# Reshaping a nanobody interface on a DUF924 family protein

A binder at this site had to cover exposed aromatic and methionine side chains on a set of helices while accommodating the histidines and charged groups among them. Burying greasy surface is generally favorable, but burying a polar group without a partner has a cost. The target was a DUF924 family protein from Sphingomonadales, possibly just one domain of it.

Target sequence: MSEDRRQFLYMPFMHSEALADQERSLALFATLADGKPLAFAREHHALIERFGRFPHRNAALGRETRPAEKEAVEKGADW

Starting nanobody (VHH): QVQLQESGGGLVQAGGSLRLSCAASGTIRRNDAMGWYRQAPGKEREFVATIYGDFFTLYADSVKGRFTISRDNAKNTVYLQMNSLKPEDTAVYYCAVTKDGWRPPFGEATYWGQGTQVTVSS

Folding the sequences together gives this model.
Amino acid sequence: MSEDRRQFLYMPFMHSEALADQERSLALFATLADGKPLAFAREHHALIERFGRFPHRNAALGRETRPAEKEAVEKGADW
Amino acid sequence: QVQLQESGGGLVQAGGSLRLSCAASGTIRRNDAMGWYRQAPGKEREFVATIYGDFFTLYADSVKGRFTISRDNAKNTVYLQMNSLKPEDTAVYYCAVTKDGWRPPFGEATYWGQGTQVTVSS
């Protein structure tokens, strides 16, 4: 399977709000020769490690946004 | 709610080039995929290309090396640069957005454009 197809196969782990899945994401993306996908996966992992969730999803999920989450979204964590 | 508007289609000679554009209204995030599909008369709609984030790209084998997908997040716009066009590329090209763009298969987009006709004559 090509690396570009593998990247899309691994993406569900990067988008999970479960920390265990985020750890799996880092392991999977680390197998790729291109380092940019791993760097992006580390950004996702950092949000889940810090907040336990993706703050940009809070409004859609009816979740109250905490002050630190609001600040992170304003600084570009709104993917 | 996202609305998609394609442009850039037309008639072109084989070997020529066209650039398709698709502007999205509404909120598109980096975690949403933007892409292109096409449908020739009498055939099923087929995947052409997708871009997720700034650099995750995937192409159908039939267009790889000839087509380039790109995205301008500030304009909520995706582009398809089509080079070395062949008569078999003749189709209606549809822009598509997939919310949570990690969900394969990419043929199940959340929003679709109306399509733009591309005709490649020999």
């Amino acid at each position: 399977m090509s690396e570009d197809r593998r990247q899309f196969l691994y993406m569900p782990f990067m988008h999970s709000e479960a920390l265990a899945d985020q750890e799996r994401s880092l392991a999977l993306f680390a197998t790729l020769a291109d380092g940019k996908p791993l760097a992006f996966a580390r950004e996702h992992h950092a949000l889940i490690e810090r907040f336990g969730r993706f703050p940009h999803r809070n409004a859609a999920l009816g979740r109250e946004t905490r002050p630190a989450e609001k600040e992170a979204v304003e600084k570009g964590a709104d993917w | 709610q996202v609305q998609l508007q394609e442009s850039g289609g037309g008639l072109v000679q084989a070997g020529g080039s066209l650039r398709l554009s698709c502007a999205a209204s509404g909120t598109i995030r980096r975690n949403d995929a933007m892409g292109w599909y096409r449908q020739a008369p009498g055939k099923e709609r087929e995947f052409v290309a997708t871009i997720y984030g700034d650099f995750f790209t995937l192409y159908a084998d039939s267009v790889k090396g000839r087509f380039t997908i790109s995205r301008d997040n500030a304009k909520n716009t995706v582009y398809l640069q089509m080079n070395s066009l062949k008569p078999e590329d003749t189709a209606v090209y549809y822009c598509a957005v997939t919310k949570d763009g990690w969900r394969p298969p990419f043929g199940e987009a959340t929003y679709w454009g109306q399509g733009t006709q591309v005709t490649v004559s020999s």

All structures and outcomes here were computed, and none has been confirmed by experiment. Numbering runs sequentially along each chain and follows no antibody scheme.

In the starting model, the binder's CDR2 lay across target Phe8, Met11, His15 and Phe40. CDR1 reached target His56, Asp78 and Trp79, while CDR3 met target Phe8, Met11, Pro12 and His15. Framework residues Asp61 and Lys64 formed salt bridges with target Arg5 and Asp4, respectively. A script chose the swaps, and each candidate was built on the current lead and compared with it.

## p.Phe106Asn

The CDR3 swap p.Phe106Asn was predicted to be neutral. Binder Phe106 had rested against target Phe8, whereas the smaller, polar asparagine found no stable partner. Binder Pro104 now touched Phe8, which may have offset the loss. The starting design remained the current lead.

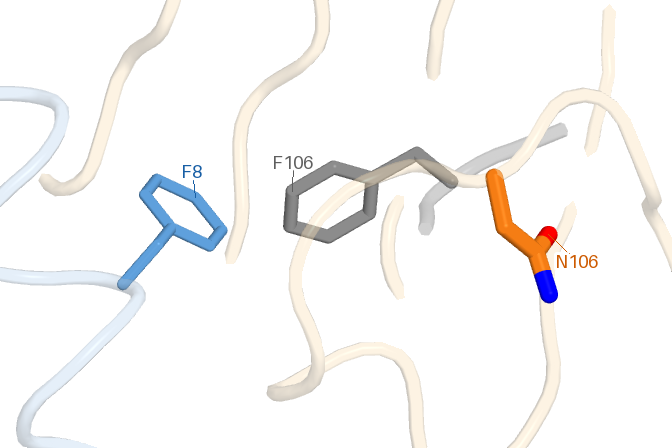
The p.Phe106Asn swap beside target Phe8, with the old side chain in gray, the new one in orange and target residues in blue. In every panel, a dashed line is a polar contact in that particular model; the discussion ignores those that don't recur across predictions.

## p.Thr98Asp and p.Pro104Leu

Together, p.Thr98Asp and p.Pro104Leu scored above the current lead, and both were carried forward. Neither CDR3 position held a consistent target contact before or after, although binder Pro105 came to lie against target Phe8. Removing a proline frees the backbone and may have let the loop settle differently, but the contacts did not show which swap mattered.

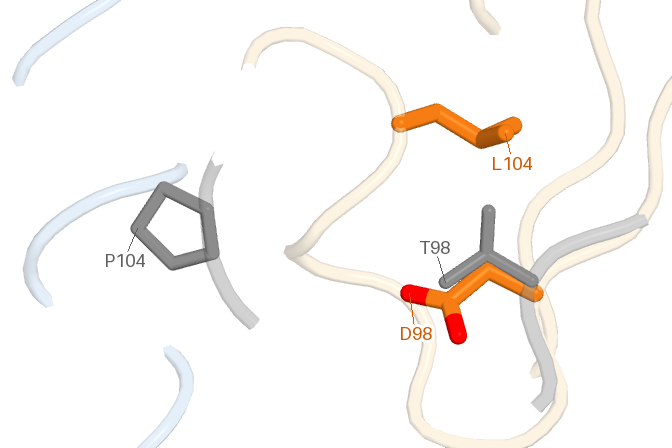
The p.Thr98Asp and p.Pro104Leu swaps, with the old binder laid onto the new pose and no target residue near enough to draw.

## p.Phe56Ile and p.Ala109Ser

The candidate with p.Phe56Ile in CDR2 and p.Ala109Ser in CDR3 ranked better and became the current lead. Isoleucine kept the old ring's contacts with target Gln7, Phe8, Met11 and Pro37, giving up only Phe40. Binder position 109 stayed clear of the target.

Hydrogen bonds also appeared from binder Asn31 to target His56 and from binder Asp100 to target His15. A more compact hydrophobe at 56 may have let the neighboring loops seat better, though neither swap was tested alone.

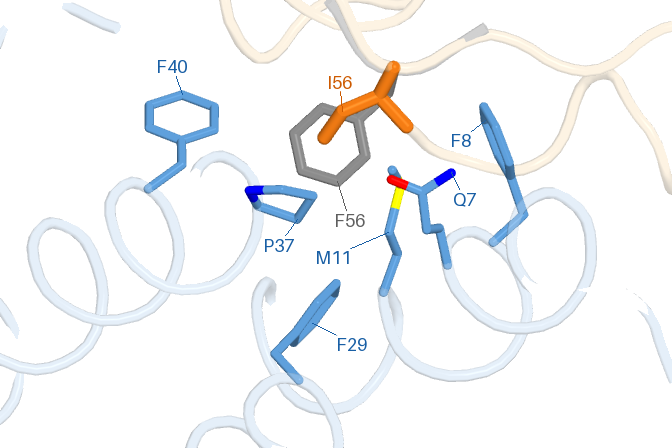
The p.Phe56Ile swap among target Gln7, Phe8, Met11, Phe29, Pro37 and Phe40.

## p.Arg30Met and p.Gly101Arg

Combining p.Arg30Met with p.Gly101Arg was predicted to be strongly deleterious. Binder Arg30, in CDR1, had lain against target Phe40 and Trp79 and formed a salt bridge with Glu43. Binder Gly101, in CDR3, had just grazed target His15.

The candidate could not be placed reliably on the target and was dropped. Methionine cannot supply the salt bridge, and arginine may not fit where glycine sat, so either swap could have been responsible.

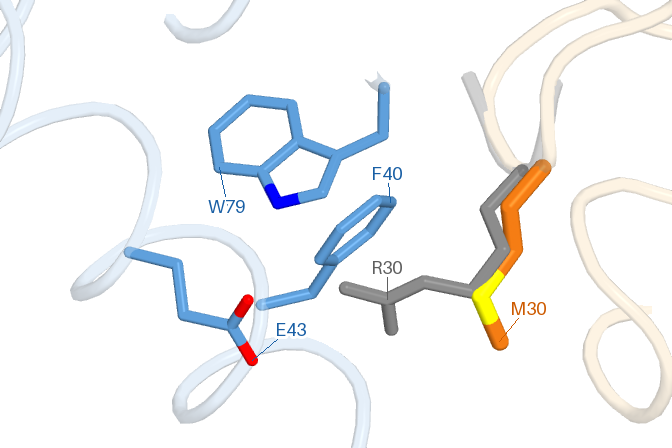
The p.Arg30Met swap near target Phe40, Glu43 and Trp79, with the variant laid onto the earlier design's pose.

## p.Leu58Phe

On its own, p.Leu58Phe scored far below the current lead. Binder Leu58, in CDR2, had fitted against target Asp4, Arg5 and Phe8, and with phenylalanine no trustworthy pose emerged. Both side chains are hydrophobic, so the ring's size or shape was the likelier problem. Leucine stayed.

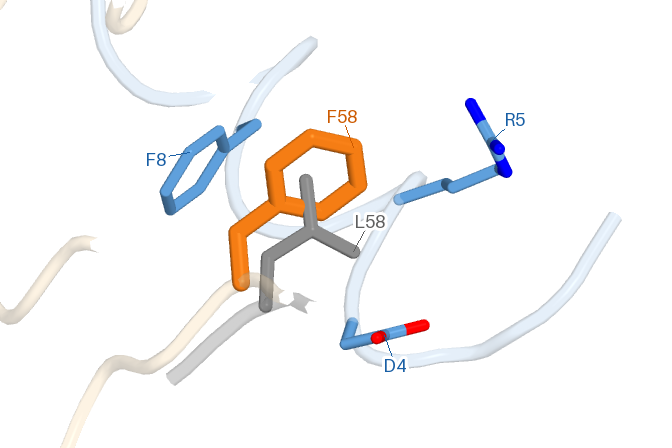
The p.Leu58Phe swap beside target Asp4, Arg5 and Phe8.

## p.Asp100Asn and p.Pro105Val

The CDR3 pair p.Asp100Asn and p.Pro105Val ranked much worse and was discarded. Binder Asp100 had hydrogen-bonded to target His15 and His56 and paired with Arg57, while binder Pro105 had leaned on target Phe8.

The model left the new binding geometry uncertain. Losing the acid's charge and losing the proline's restraint on the loop were both plausible causes.

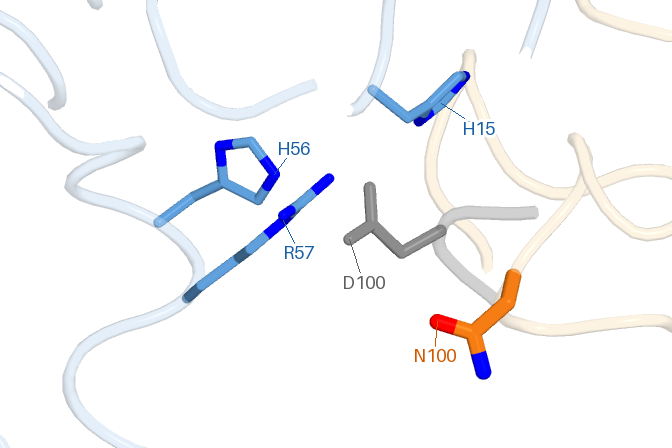
The p.Asp100Asn swap near target His15, His56 and Arg57.

## p.Leu58Arg

The single swap p.Leu58Arg was predicted to be highly deleterious and was not kept. Leucine's contacts with target Asp4, Arg5 and Phe8 gave way to a complex too uncertain to interpret. Arginine might in principle have paired with Asp4, but it also brought a positive charge toward Arg5. Like phenylalanine, it is larger than leucine, which suggested limited room here.

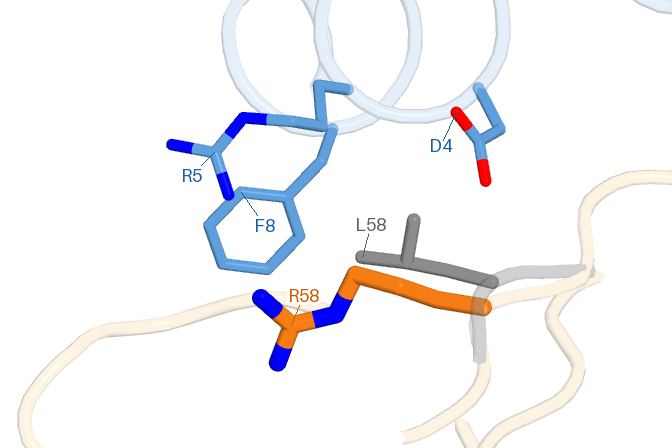
The p.Leu58Arg swap beside target Asp4, Arg5 and Phe8.

## p.Arg29Ala and p.Arg30Phe

With p.Arg29Ala and p.Arg30Phe in CDR1, the candidate scored well below the current lead, which stood. Binder Arg29 had touched target Asp78 and Trp79 and hydrogen-bonded to the Asp78 backbone. Binder Arg30 had linked target Phe40, Glu43 and Trp79.

No dependable pose remained. Arginine offers both a surface for aromatic rings and a charged tip for acids, and removing both arginines probably cost the loop its hold on this mixed patch.

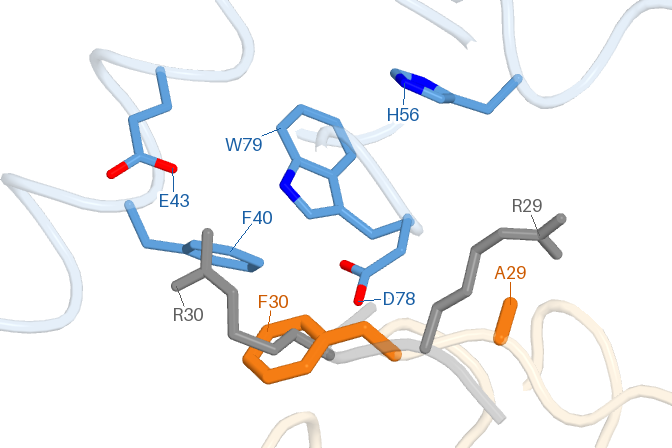
The p.Arg29Ala and p.Arg30Phe swaps near target Phe40, Glu43, His56, Asp78 and Trp79.

## p.Arg30Val and p.Trp102Leu

Pairing p.Arg30Val with p.Trp102Leu ranked far worse, and neither was retained. Binder Val30 still touched target Phe40 and Trp79, but the salt bridge to Glu43 was gone. In CDR3, Trp102 had covered target Met11, Pro12 and His15, whereas leucine reached only His15.

Binder Asn31 traded its hydrogen bond to target His56 for one to His44 and gained a backbone bond with Trp79. Binder Phe55 picked up target Phe40, and binder Asp100 lost a hydrogen bond to target His15. The new contacts apparently did not make up for the lost ones.

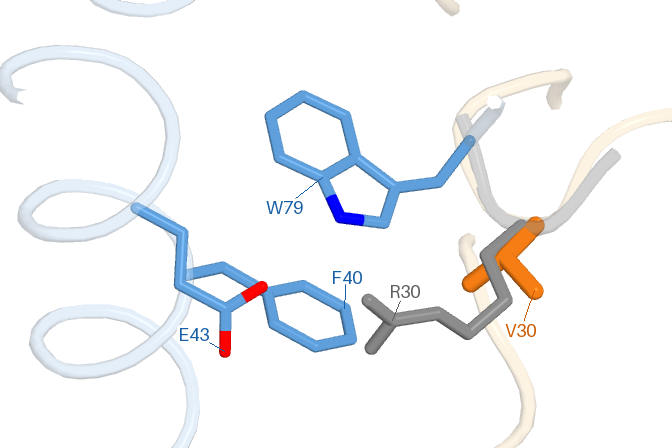
The p.Arg30Val swap beside target Phe40, Glu43 and Trp79.

## p.Arg30Phe and p.Trp102Leu

A large drop was predicted for p.Arg30Phe with p.Trp102Leu, which scored far below the current lead and was set aside. The swaps removed the arginine that had paired with target Glu43 and the indole that had covered target Met11, Pro12 and His15, and the binder's placement became unreliable. An aromatic ring at 30 did not rescue Leu102, despite the nearby target Phe40 and Trp79.

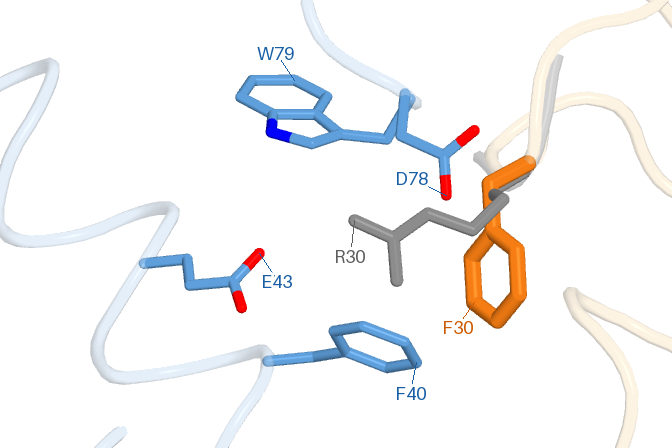
The p.Arg30Phe swap near target Phe40, Glu43, Asp78 and Trp79.

## p.Gly53Ala

The CDR2 swap p.Gly53Ala was predicted to be beneficial and gave a new current lead. Glycine had made no lasting target contact, but alanine's methyl group met target Phe40. Binder Arg30 also gained a backbone hydrogen bond with target Trp79, while binder Asn31 lost a hydrogen bond to that residue's backbone. The methyl probably filled a small gap beside the ring and may also have stiffened the loop.

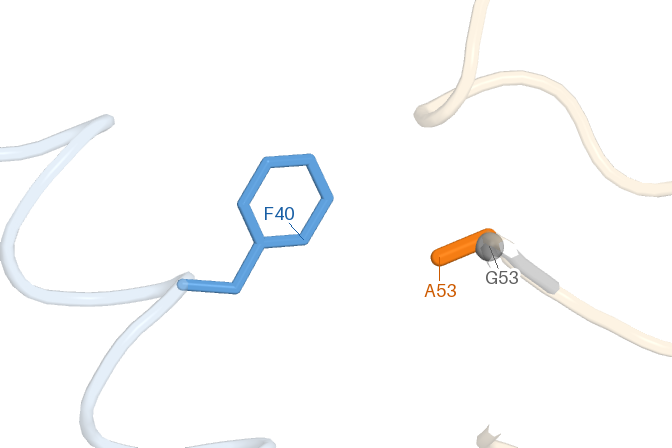
The p.Gly53Ala swap beside target Phe40.

## p.Leu58Phe with Ala53 in place

Tried on the Ala53 background, p.Leu58Phe ranked much worse than the current lead and was rejected. This time the pose could be read: phenylalanine touched target Asp4 and Arg5 but had lost Phe8. Binder Thr50, Tyr52 and Ile56 lost Phe8 as well. The bulkier side chain seemed to disrupt the whole cluster around that ring, consistent with the earlier swaps at 58.

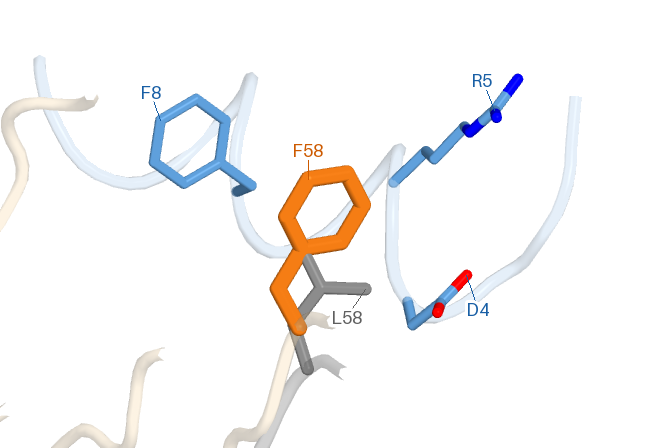
The p.Leu58Phe swap in the Ala53 background, with target Asp4, Arg5 and Phe8.

## p.Asn31Leu and p.Thr50Trp

The combination of p.Asn31Leu in CDR1 and p.Thr50Trp in CDR2 was predicted to be severely deleterious, leaving the current lead unchanged. Binder Leu31 kept target Phe40 and Trp79, but lost His15 and the backbone hydrogen bond Asn31 had made with Trp79. Binder Trp50 added target Met11 to threonine's contact with Phe8.

Meanwhile, binder Arg30 came away from target Phe40 and Trp79. The added bulk may have displaced CDR1, though the effect could not be assigned to either swap.

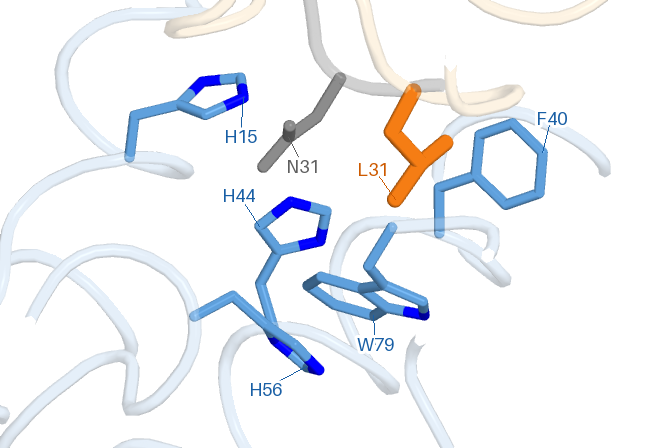
The p.Asn31Leu swap among target His15, Phe40, His44, His56 and Trp79.

## p.Trp102Asp

The candidate carrying p.Trp102Asp scored below the current lead and went no further. Binder Trp102 had covered target Met11 and Pro12, while aspartate instead touched His15 and hydrogen-bonded to it. Binder Asn31 also lost target Phe40. A new polar bond was apparently a poor exchange for a broad nonpolar face, in keeping with the reduced coverage seen with leucine.

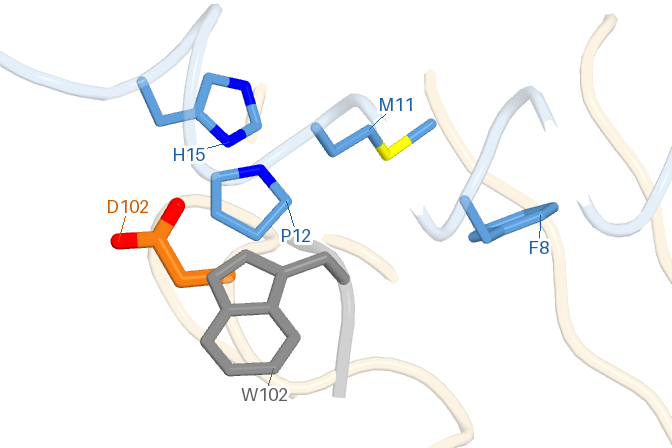
The p.Trp102Asp swap near target Phe8, Met11, Pro12 and His15.

## p.Asp100Asn and p.Gly101Thr

Introducing p.Asp100Asn and p.Gly101Thr together was predicted to be strongly deleterious, so both were discarded. In the current lead, binder Asp100 made a backbone hydrogen bond to target His15, and binder Gly101 brushed target Phe8, Met11 and His15. Neither replacement held a persistent contact.

Further along CDR3, Pro105 lost target Phe8 and Phe106 lost target Leu9. The loop seemed to have shifted, perhaps because threonine crowded the glycine's place, although Asn100 could equally have contributed.

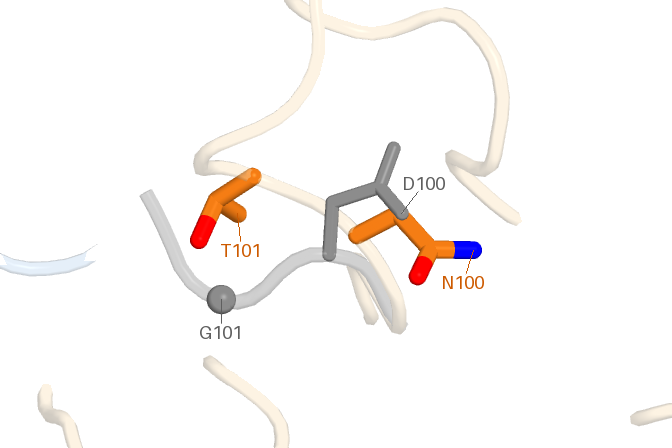
The p.Asp100Asn and p.Gly101Thr swaps, with the old binder laid onto the new pose and no target residue close enough to show.

## p.Tyr52Val

In CDR2, p.Tyr52Val ranked far worse and was not adopted. Binder Tyr52 had spanned target Phe8, Met11, Met14, His15 and Phe40, with a hydrogen bond to His15. Valine reached only Phe8 and Met11, and binder Pro105 and Phe106 lost target Phe8 and Leu9, respectively. The site appeared to need the ring's reach, its hydroxyl, or both.

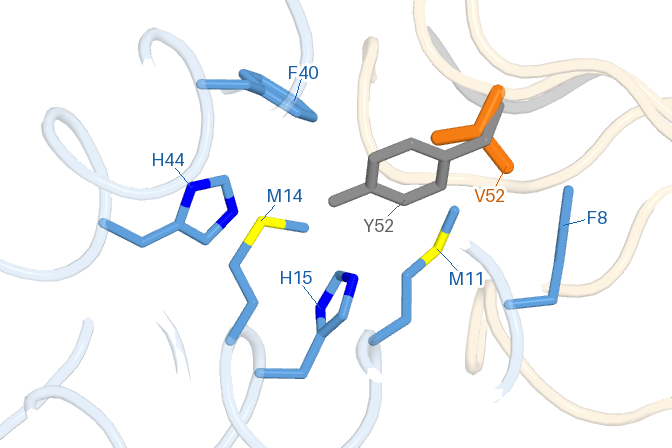
The p.Tyr52Val swap among target Phe8, Met11, Met14, His15, Phe40 and His44.

## The final design

The best design overall carried p.Gly53Ala, p.Phe56Ile, p.Thr98Asp, p.Pro104Leu and p.Ala109Ser. It ranked far better than the start, and its predicted interface was moderately confident.

Final sequence: QVQLQESGGGLVQAGGSLRLSCAASGTIRRNDAMGWYRQAPGKEREFVATIYADFITLYADSVKGRFTISRDNAKNTVYLQMNSLKPEDTAVYYCAVDKDGWRLPFGESTYWGQGTQVTVSS

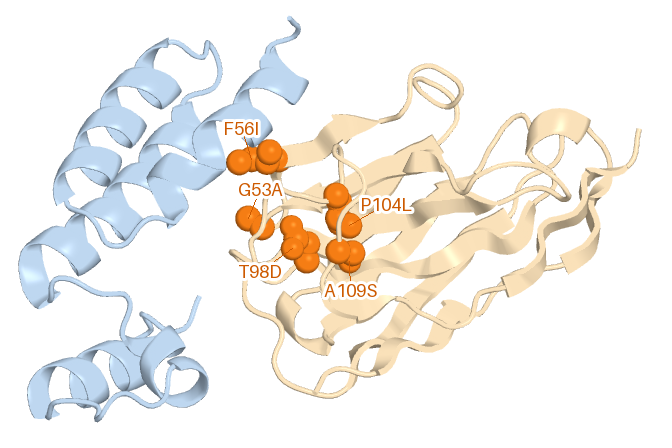
The whole final complex, with the target in pale blue, the binder in pale orange and side chains that differ from the start as orange spheres.

## What this target wants from a binder

The predictions favored a closely fitted nonpolar core over target Phe8, Met11 and Phe40. On the binder, that meant tyrosine at 52, which also bonded to target His15, leucine at 58, and tryptophan at 102 over target Met11 and Pro12. A methyl at 53 helped, and isoleucine at 56 belonged to a favorable pair.

Around that core, the predictions favored keeping binder Arg29, Arg30 and Asn31 against the target's Asp78 and Trp79 loop, and Asp100 and Gly101 near target His15. That evidence was less specific, because these positions only ever changed in pairs. The clearest things to avoid were larger side chains at 58, a small aliphatic in place of Tyr52, and a short polar residue in place of Trp102.